Editing an antibody Fv against an Actinoplanes serine/threonine protein kinase

The starting design is an antibody Fv that sits across strands and adjoining loops of its target, a serine/threonine protein kinase from Actinoplanes (possibly one domain of it). All structures and binding outcomes here are computed predictions rather than measurements.

Starting design: VH: EVQLQQSGAELVRPGALVKLSCKASGFTFTDYFMHWVKQRPEQGLEWIGRIDPYYGEAIYDPKFQGKASITADTSSNTAYLQLSSLTSEDTAVYYCARALGIFTKNTMAYWGQGTSVTVSS VL: DIQMTQSPASLSVSVGETVTITCRASENINKALAWYQQKQGKSPQLLVYAASKLADGVPSRFSGSGSGTQYSLKINSLQSEDFGNYYCQHKKSRDSLTFGGGTKLEIK

Target: MQQIEITHEGVSVTSRSDPLMSLFGTEMRPGVTDVVNLPWAEITRITLTRFDVPPGYPRSTSLEIDVAWGEYVTVHEDAEGFAAAVRELCRLSGRPITEDGPIWPAPDGS

In silico complex, binder last:
């Protein structure tokens, strides 16, 4: 399960996995929470990507957040806050909401 | 605890096909890239490719395009490497490796024990 | 595609010495580089990522440095368990990775 939030400082992405519990209430696997807080200065571009998945999966959309030090963060469309984040990114960049393509930073950026 | 358990050694004939497995435990399988790495005897490491198990999307080094097929089964938390048209050049140890983190996708922090494949003519 | 050169290919040193292993890229890779150790008969292990970040559990005698096109792994005060092979790794293209040719570190 993922969560994305647009903040004043940048983009916050959280990934959570709950503990795996037995039928008797004992913990079989611990939960994990991973949080990245990406300041605007570390983000080089954000792209809305649609792609076809293997047979048996619906076509899906993701946010791809390119980071200056050679990694990138992928946020799946079922993430909590995804639609709100897309709207806010487009508002901040002055770009129209589209099905795919660049959504941040502002065009003709410099 | 993150664990990657690879399938047992394979002895195969040239021209055959082999499918290696890497069973994951201790983490959410669909959150992390899974990489495959080849090491020929007395040689260095070669990156074969990786899969995003969430989307089932695999990408390969050009040297392995057409040779390797990487898949994932999210119901069994298992990644697979299939090698086709085997030759003596495919004799190697094959490792699976999980990305360090959700956001450090290209850093291989957790490695399986390796599967030896021997192609004997 | 980005080309990488790892040097030296082998090195014979004594316990207690300080060693530097180098990787050079054909273009700026902006610190997108990792270092791995592989002891004989074992799986590789991550030492350093993002050029200089030490992986959890790695002794502080290991350090990574560099920027632009040149990167180094330094091992201070070698221990007997440090002998083996060392590999740098970087992205070859946007979604493709490659390893350096490796450095065999042997006891003198």
């Amino acid at each position: 399960m993922q969560q994305i939030e647009i903040t004043h400082e940048g983009v916050s992405v959280t990934s959570r996995s709950d503990p795996l519990m037995s039928l008797f209430g004992t913990e079989m696997r611990p939960g994990v929470t991973d949080v990245v807080n990406l300041p605007w200065a570390e983000i080089t571009r954000i792209t809305l990507t649609r792609f076809d998945v293997p047979p048996g999966y619906p076509r899906s959309t993701s946010l791809e957040i390119d980071v200056a030090w050679g990694e990138y963060v992928t946020v799946h469309e079922d993430a909590e806050g995804f639609a709100a984040a897309v709207r806010e990114l487009c508002r901040l960049s002055g770009r129209p909401i589209t099905e795919d393509g660049p959504i941040w930073p502002a065009p003709d950026g410099s | 605890e993150v664990q990657l358990q690879q399938s047992g050694a394979e002895l195969v004939r040239p021209g055959a096909l082999v499918k290696l497995s890497c069973k994951a435990s201790g983490f959410t399988f669909t959150d992390y890239f899974m990489h495959w790495v080849k090491q020929r005897p007395e040689q260095g490491l070669e990156w074969i490719g990786r899969i995003d198990p969430y989307y089932g999307e695999a990408i390969y080094d050009p040297k392995f395009q057409g040779k390797a097929s990487i898949t994932a089964d999210t119901s069994s938390n298992t990644a697979y490497l299939q090698l086709s048209s085997l030759t003596s050049e495919d004799t190697a140890v094959y490792y699976c490796a999980r990305a360090l983190g959700i956001f450090t996708k290209n850093t291989m922090a957790y490695w399986g024990q390796g599967t030896s494949v021997t192609v004997s003519s | 595609d980005i080309q990488m050169t790892q040097s030296p290919a082998s090195l014979s040193v004594s316990v207690g010495e300080t060693v530097t292993i180098t990787c050079r890229a054909s273009e700026n890779i902006n610190k997108a580089l990792a270092w791995y150790q592989q002891k004989q008969g074992k799986s590789p292990q991550l030492l350093v990522y993002a050029a200089s970040k030490l992986a959890d559990g790695v002794p502080s005698r290991f350090s990574g440095s560099g920027s632009g096109t040149q990167y180094s792994l330094k091992i201070n005060s070698l221990q007997s368990e440090d002998f083996g092979n060392y590999y740098c790794q970087h992205k070859k293209s946007r979604d493709s990775l490659t390893f350096g040719g490796g450095t065999k570190l042997e006891i003198k």

Binder residues are marked HC (heavy chain) or LC (light chain), and unmarked residues belong to the target. Numbering is sequential along each chain.

In CDR-H3, HC I102 and HC F103 lie against the strands around D34, while HC K105 and HC N106 hydrogen-bond to E71. In CDR-H2, HC Y54 and HC Y55 both meet H76. LC R94 pairs with the acidic E64 and D66.

1. What does HC I102P do in CDR-H3, where the isoleucine rests against S15 and D34? Result: Computed binding goes up sharply, and this candidate becomes the template, the design on which further edits are made. Proline keeps both contacts. Elsewhere, HC Y54 and HC Y55 reach R59, although hydrogen bonds to H76 and E71 are lost. Proline restricts the backbone, so it may hold the loop in a shape that fits these strands.

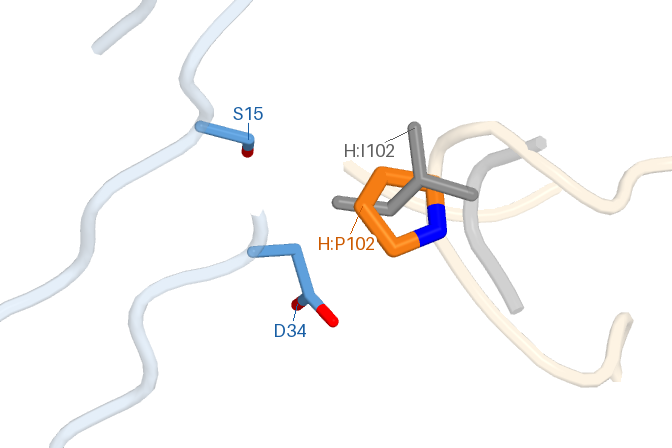
HC I102P beside S15 and D34, with the old side chain gray, the new one orange and target residues blue. The close-ups each come from a single predicted structure, whose polar contacts are dashed; the text goes by what most predictions agree on, which may be fewer bonds.

2. How does HC D31E + LC R94F fare? The CDR-H1 aspartate only grazes S15 and S17, while the CDR-L3 arginine forms salt bridges with E64 and D66. Result: The candidate is a far poorer predicted binder and is set aside. It cannot be placed reliably on the target. Removing a positive charge beside the acids is a plausible cause, but the two edits are not separated.

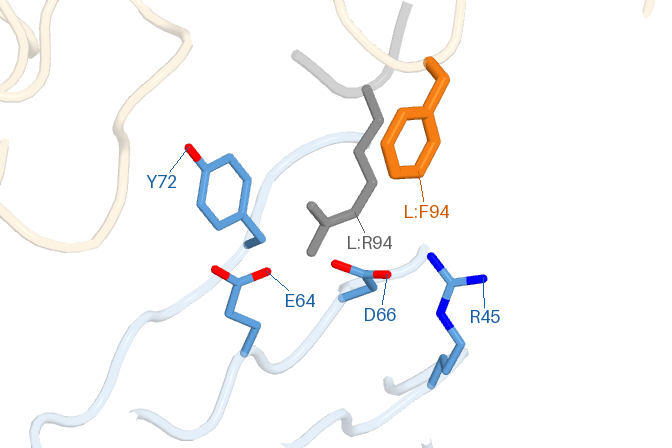
LC R94F with target R45, E64, D66 and Y72.

3. What happens when HC P102R puts a long, charged side chain where proline meets S15 and D34? Result: Computed binding goes down, so the template keeps proline. Arginine forms a salt bridge with D34, hydrogen-bonds to S17 and the S15 backbone, and touches V32, but the CDR-H2 tyrosines leave R59. Loop shape may matter more here than added polar contacts.

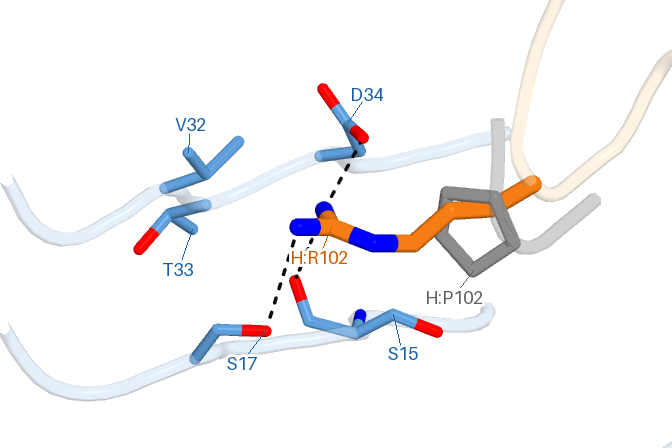
HC P102R with target S15, S17, V32 and D34.

4. What comes of enlarging two small residues with HC G26L + LC A32W? The CDR-H1 glycine has only faint contact with R29, as does the CDR-L1 alanine with W69. Result: The pair is predicted to stabilize the complex greatly, and both edits join the template. The tryptophan lies against G70 and E71, while the leucine just brushes L20 and R29. HC F103 also reaches V35, and HC K105 engages Y72. The broad ring covering a target loop is an appealing explanation, though neither edit is tested alone.

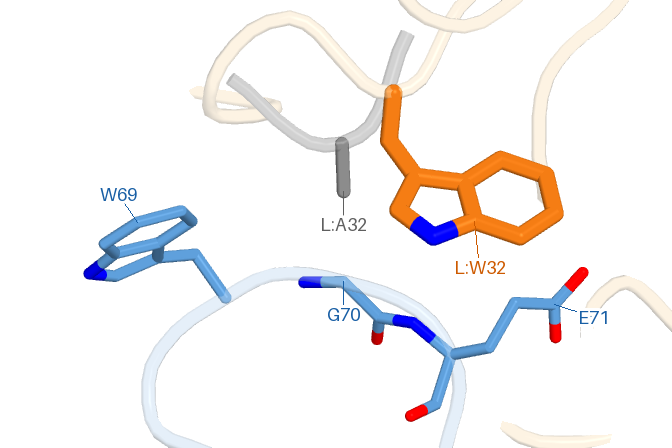
LC A32W with target W69, G70 and E71.

5. How does CDR-H3 respond to HC P102G + HC F103I? The proline touches S15 and D34, and the phenylalanine spreads across V13 to S15, D34 to V36, and V73. Result: Computed binding drops steeply, and the template stands. No dependable bound structure emerges. Glycine may loosen the loop, and isoleucine may cover the valine-rich patch less fully; either could be responsible.

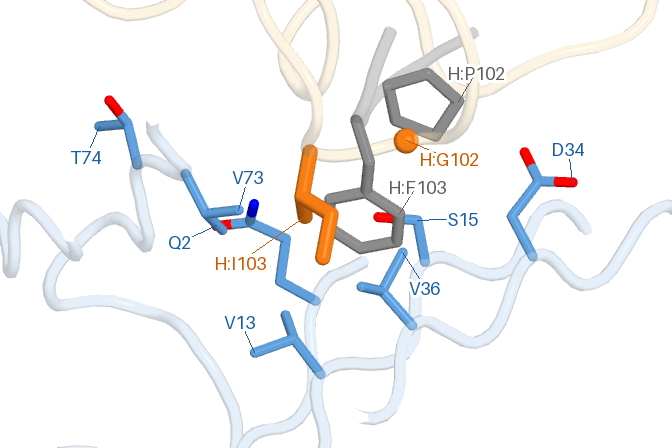
HC P102G + HC F103I with target V13, S15, D34, V36 and V73.

6. What is the effect of LC R94Q? The arginine pairs with E64 and D66 and leans on Y72, but also sits near the positively charged R45. Result: This edit is predicted to destabilize the complex severely, so arginine stays. The neutral glutamine finds no lasting contact with the target. The salt bridges apparently outweigh any repulsion from R45, which also fits candidate 2.

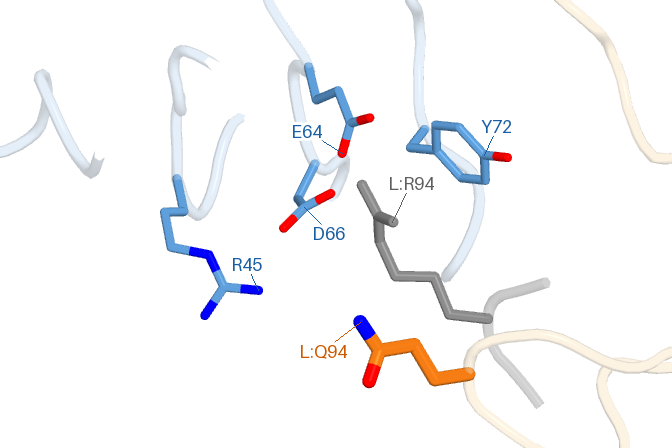
LC R94Q with target R45, E64, D66 and Y72.

7. What if HC P102I restores the starting residue in the present template, where proline rests on S15 and D34? Result: The candidate is a much poorer predicted binder, and proline is retained. Isoleucine touches S15 but no longer D34, and HC F103 loses T14 while HC Y54 loses R59. This echoes candidate 1 and suggests that proline helps position residues beyond its own site.

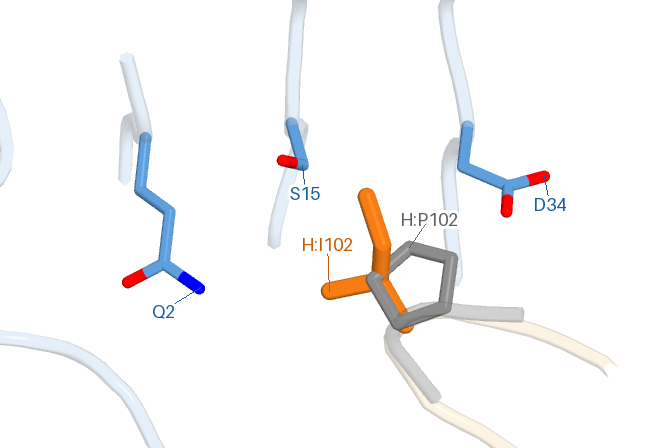
HC P102I with target Q2, S15 and D34.

8. What does removing a charge with HC D31N do? The aspartate skims M1, S15, R16, S17 and H76. Result: Computed binding is essentially unchanged, and the template keeps aspartate. The asparagine and nearby HC T28 both gain hydrogen bonds to S17. At the interface rim, such bonds may simply replace ones made with water.

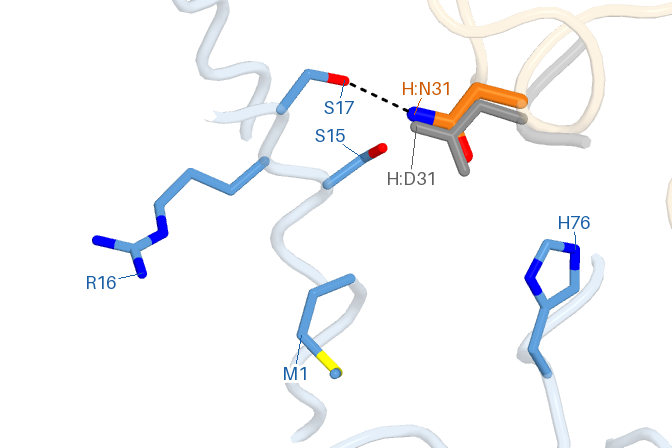
HC D31N with target M1, S15, R16, S17 and H76.

9. How does HC Y54G affect CDR-H2? The tyrosine lies against R59, H76 and D78 and hydrogen-bonds to D78. Result: Computed binding goes far down, and the edit is dropped. The modelled placement is too uncertain for reading contacts. Glycine removes both ring and hydroxyl and adds flexibility, probably costing the loop an anchor.

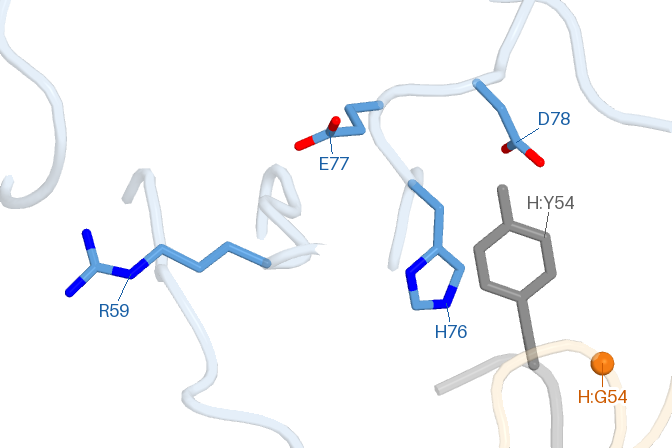
HC Y54G with target R59, H76, E77 and D78.

10. What follows from LC W32R, which puts a positive charge where tryptophan covers G70 and the acidic E71? Result: The candidate is a poorer predicted binder, so tryptophan remains. Arginine makes a salt bridge with E71 and touches W69, but hydrogen bonds from LC D95 to Y72 and from HC Y55 to the E77 backbone disappear. A rigid, flat ring seems to suit this loop better than a flexible charged chain.

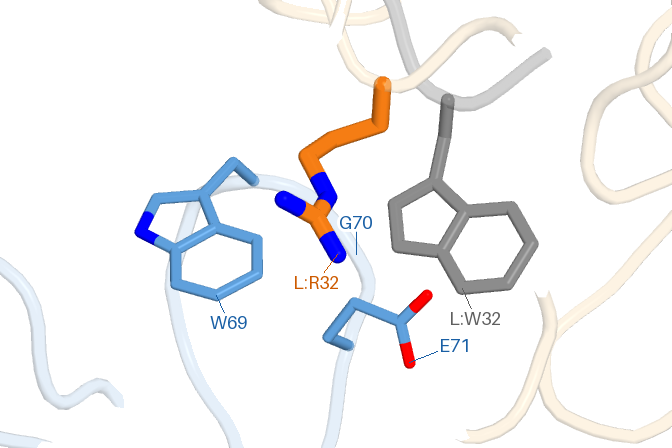
LC W32R with target W69, G70 and E71.

11. How does HC K105F play out in CDR-H3? The lysine lies along Y72 and hydrogen-bonds to T74 and the Y72 backbone, while its own backbone bonds to E71. Result: Strong destabilization of the complex is predicted, and the template is unchanged. No trustworthy binding arrangement is found. Phenylalanine's side chain cannot donate hydrogen bonds and may be too bulky for this site.

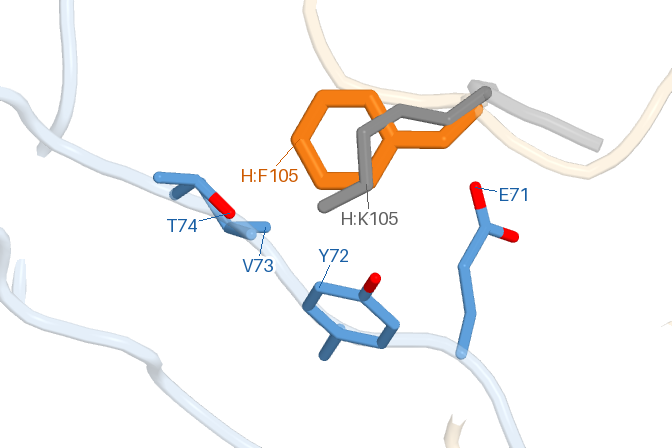
HC K105F with target E71, Y72, V73 and T74.

12. What does HC Y55Q + HC G56R do to CDR-H2? The tyrosine contacts F51, R59 to S62, and H76, and hydrogen-bonds to the backbones of T61 and E77. The glycine hardly reaches P54 and Y57. Result: Computed binding falls a long way, and neither edit is kept. Glutamine retains F51 and H76 and bonds to S62, while arginine settles against P54 and Y57. That added contact may fail to repay the loss of tyrosine's broad footprint, or replacing glycine may itself strain the turn.

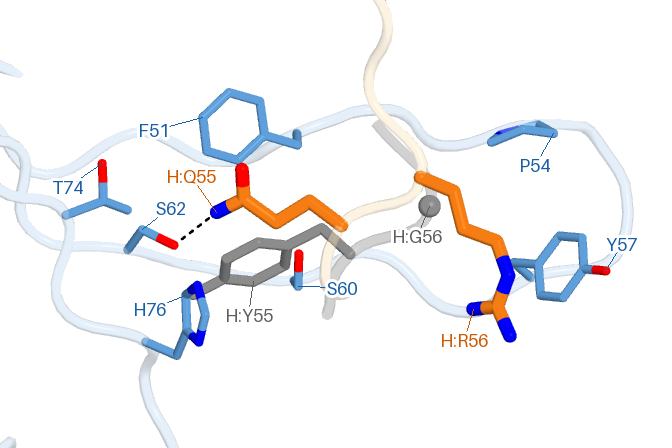
HC Y55Q + HC G56R with target F51, P54, Y57, S62 and H76.

13. What happens with HC Y54R + HC Y55N? Together these tyrosines span F51, R59 to S62, and H76 to D78. Result: This is a far poorer predicted binder, so both tyrosines stay. Arginine touches H76 and forms a salt bridge with D78, but asparagine keeps only F51, and HC K105 loses hold of Y72. A charge pair seems a poor substitute for the two rings, though each edit's share is unknown.

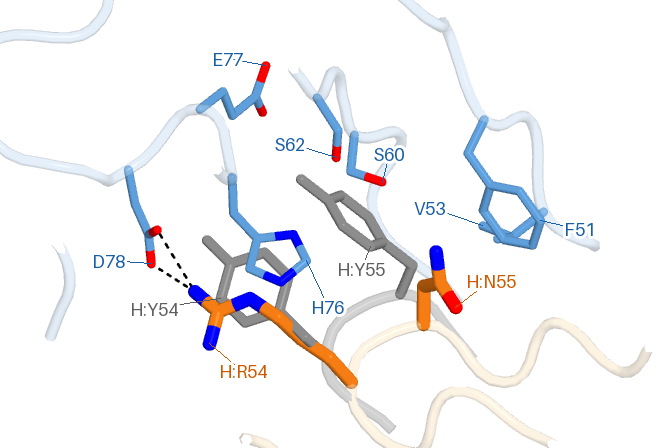
HC Y54R + HC Y55N with target F51, S60, S62, H76 and D78.

14. What is the outcome of HC E57G, at a CDR-H2 glutamate that rests against F51? Result: The edit is predicted to destabilize the complex greatly and is not adopted. Glycine has no persistent target contact, and HC Y54 loses its packing against D78. These modest changes do not fully explain so large a drop; a more flexible loop may contribute.

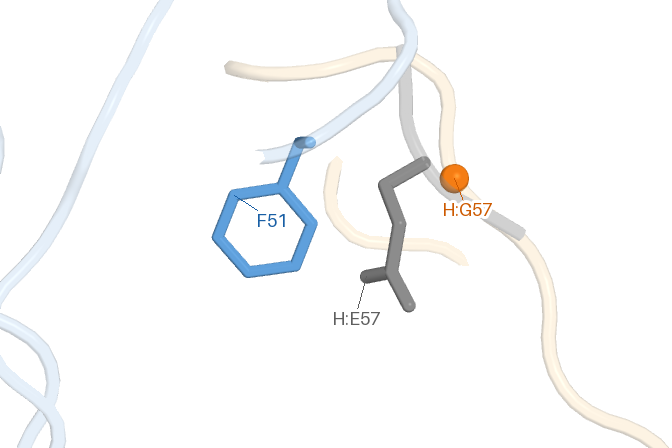
HC E57G with target F51.

15. How does HC P53V + HC Y54F compare with the template? In CDR-H2, the proline lightly touches Y57, while the tyrosine contacts R59 and H76 and both touches and hydrogen-bonds to D78. Result: Computed binding goes down sharply, and the template holds. Valine still only brushes Y57, and phenylalanine keeps the ring contacts without the hydrogen bond. The missing hydroxyl, the loss of proline's rigidity, or both may be the cause.

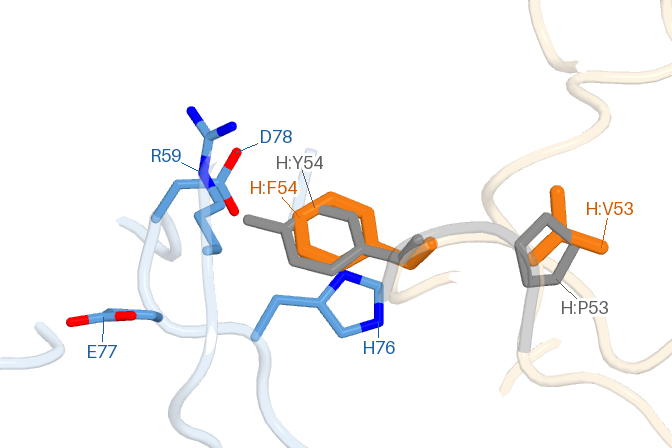
HC P53V + HC Y54F with target R59, H76, E77 and D78.

The best design overall is candidate 4, which carries HC G26L + HC I102P + LC A32W. It is a far better predicted binder than the starting design, and its interface is modelled with confidence.

Final design: VH: EVQLQQSGAELVRPGALVKLSCKASLFTFTDYFMHWVKQRPEQGLEWIGRIDPYYGEAIYDPKFQGKASITADTSSNTAYLQLSSLTSEDTAVYYCARALGPFTKNTMAYWGQGTSVTVSS VL: DIQMTQSPASLSVSVGETVTITCRASENINKWLAWYQQKQGKSPQLLVYAASKLADGVPSRFSGSGSGTQYSLKINSLQSEDFGNYYCQHKKSRDSLTFGGGTKLEIK

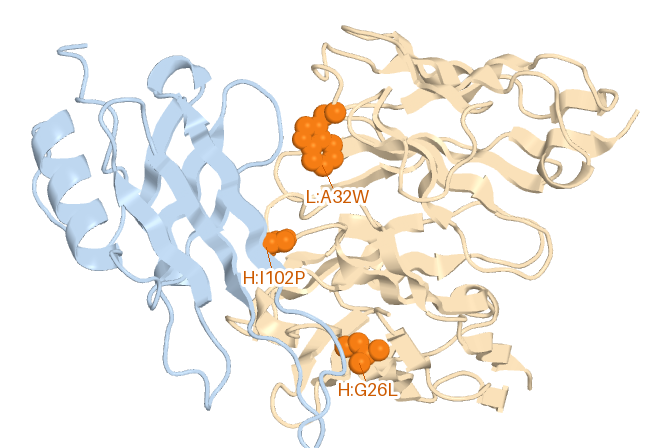
The whole final complex, with the target pale blue, the binder pale orange and the side chains of HC G26L + HC I102P + LC A32W as orange spheres.

What does this target want from a binder? In CDR-H3, the predictions favor a shape-restricting proline at HC 102, an aromatic ring at HC 103 over V13, V35, V36 and V73, and a hydrogen-bonding lysine at HC 105 beside Y72 and T74. In CDR-H2, they favor tyrosines at HC 54 and HC 55 around H76, with glutamate at HC 57. On the light chain, they favor tryptophan at LC 32 over G70 and E71, and a positive arginine at LC 94 facing E64 and D66. The preferences at HC 55 and HC 103, like the leucine at HC 26, rest on paired edits only.

The predictions argue against introducing glycine into these contact loops, removing the charge at LC 94, or trading a well-seated ring for a new salt bridge.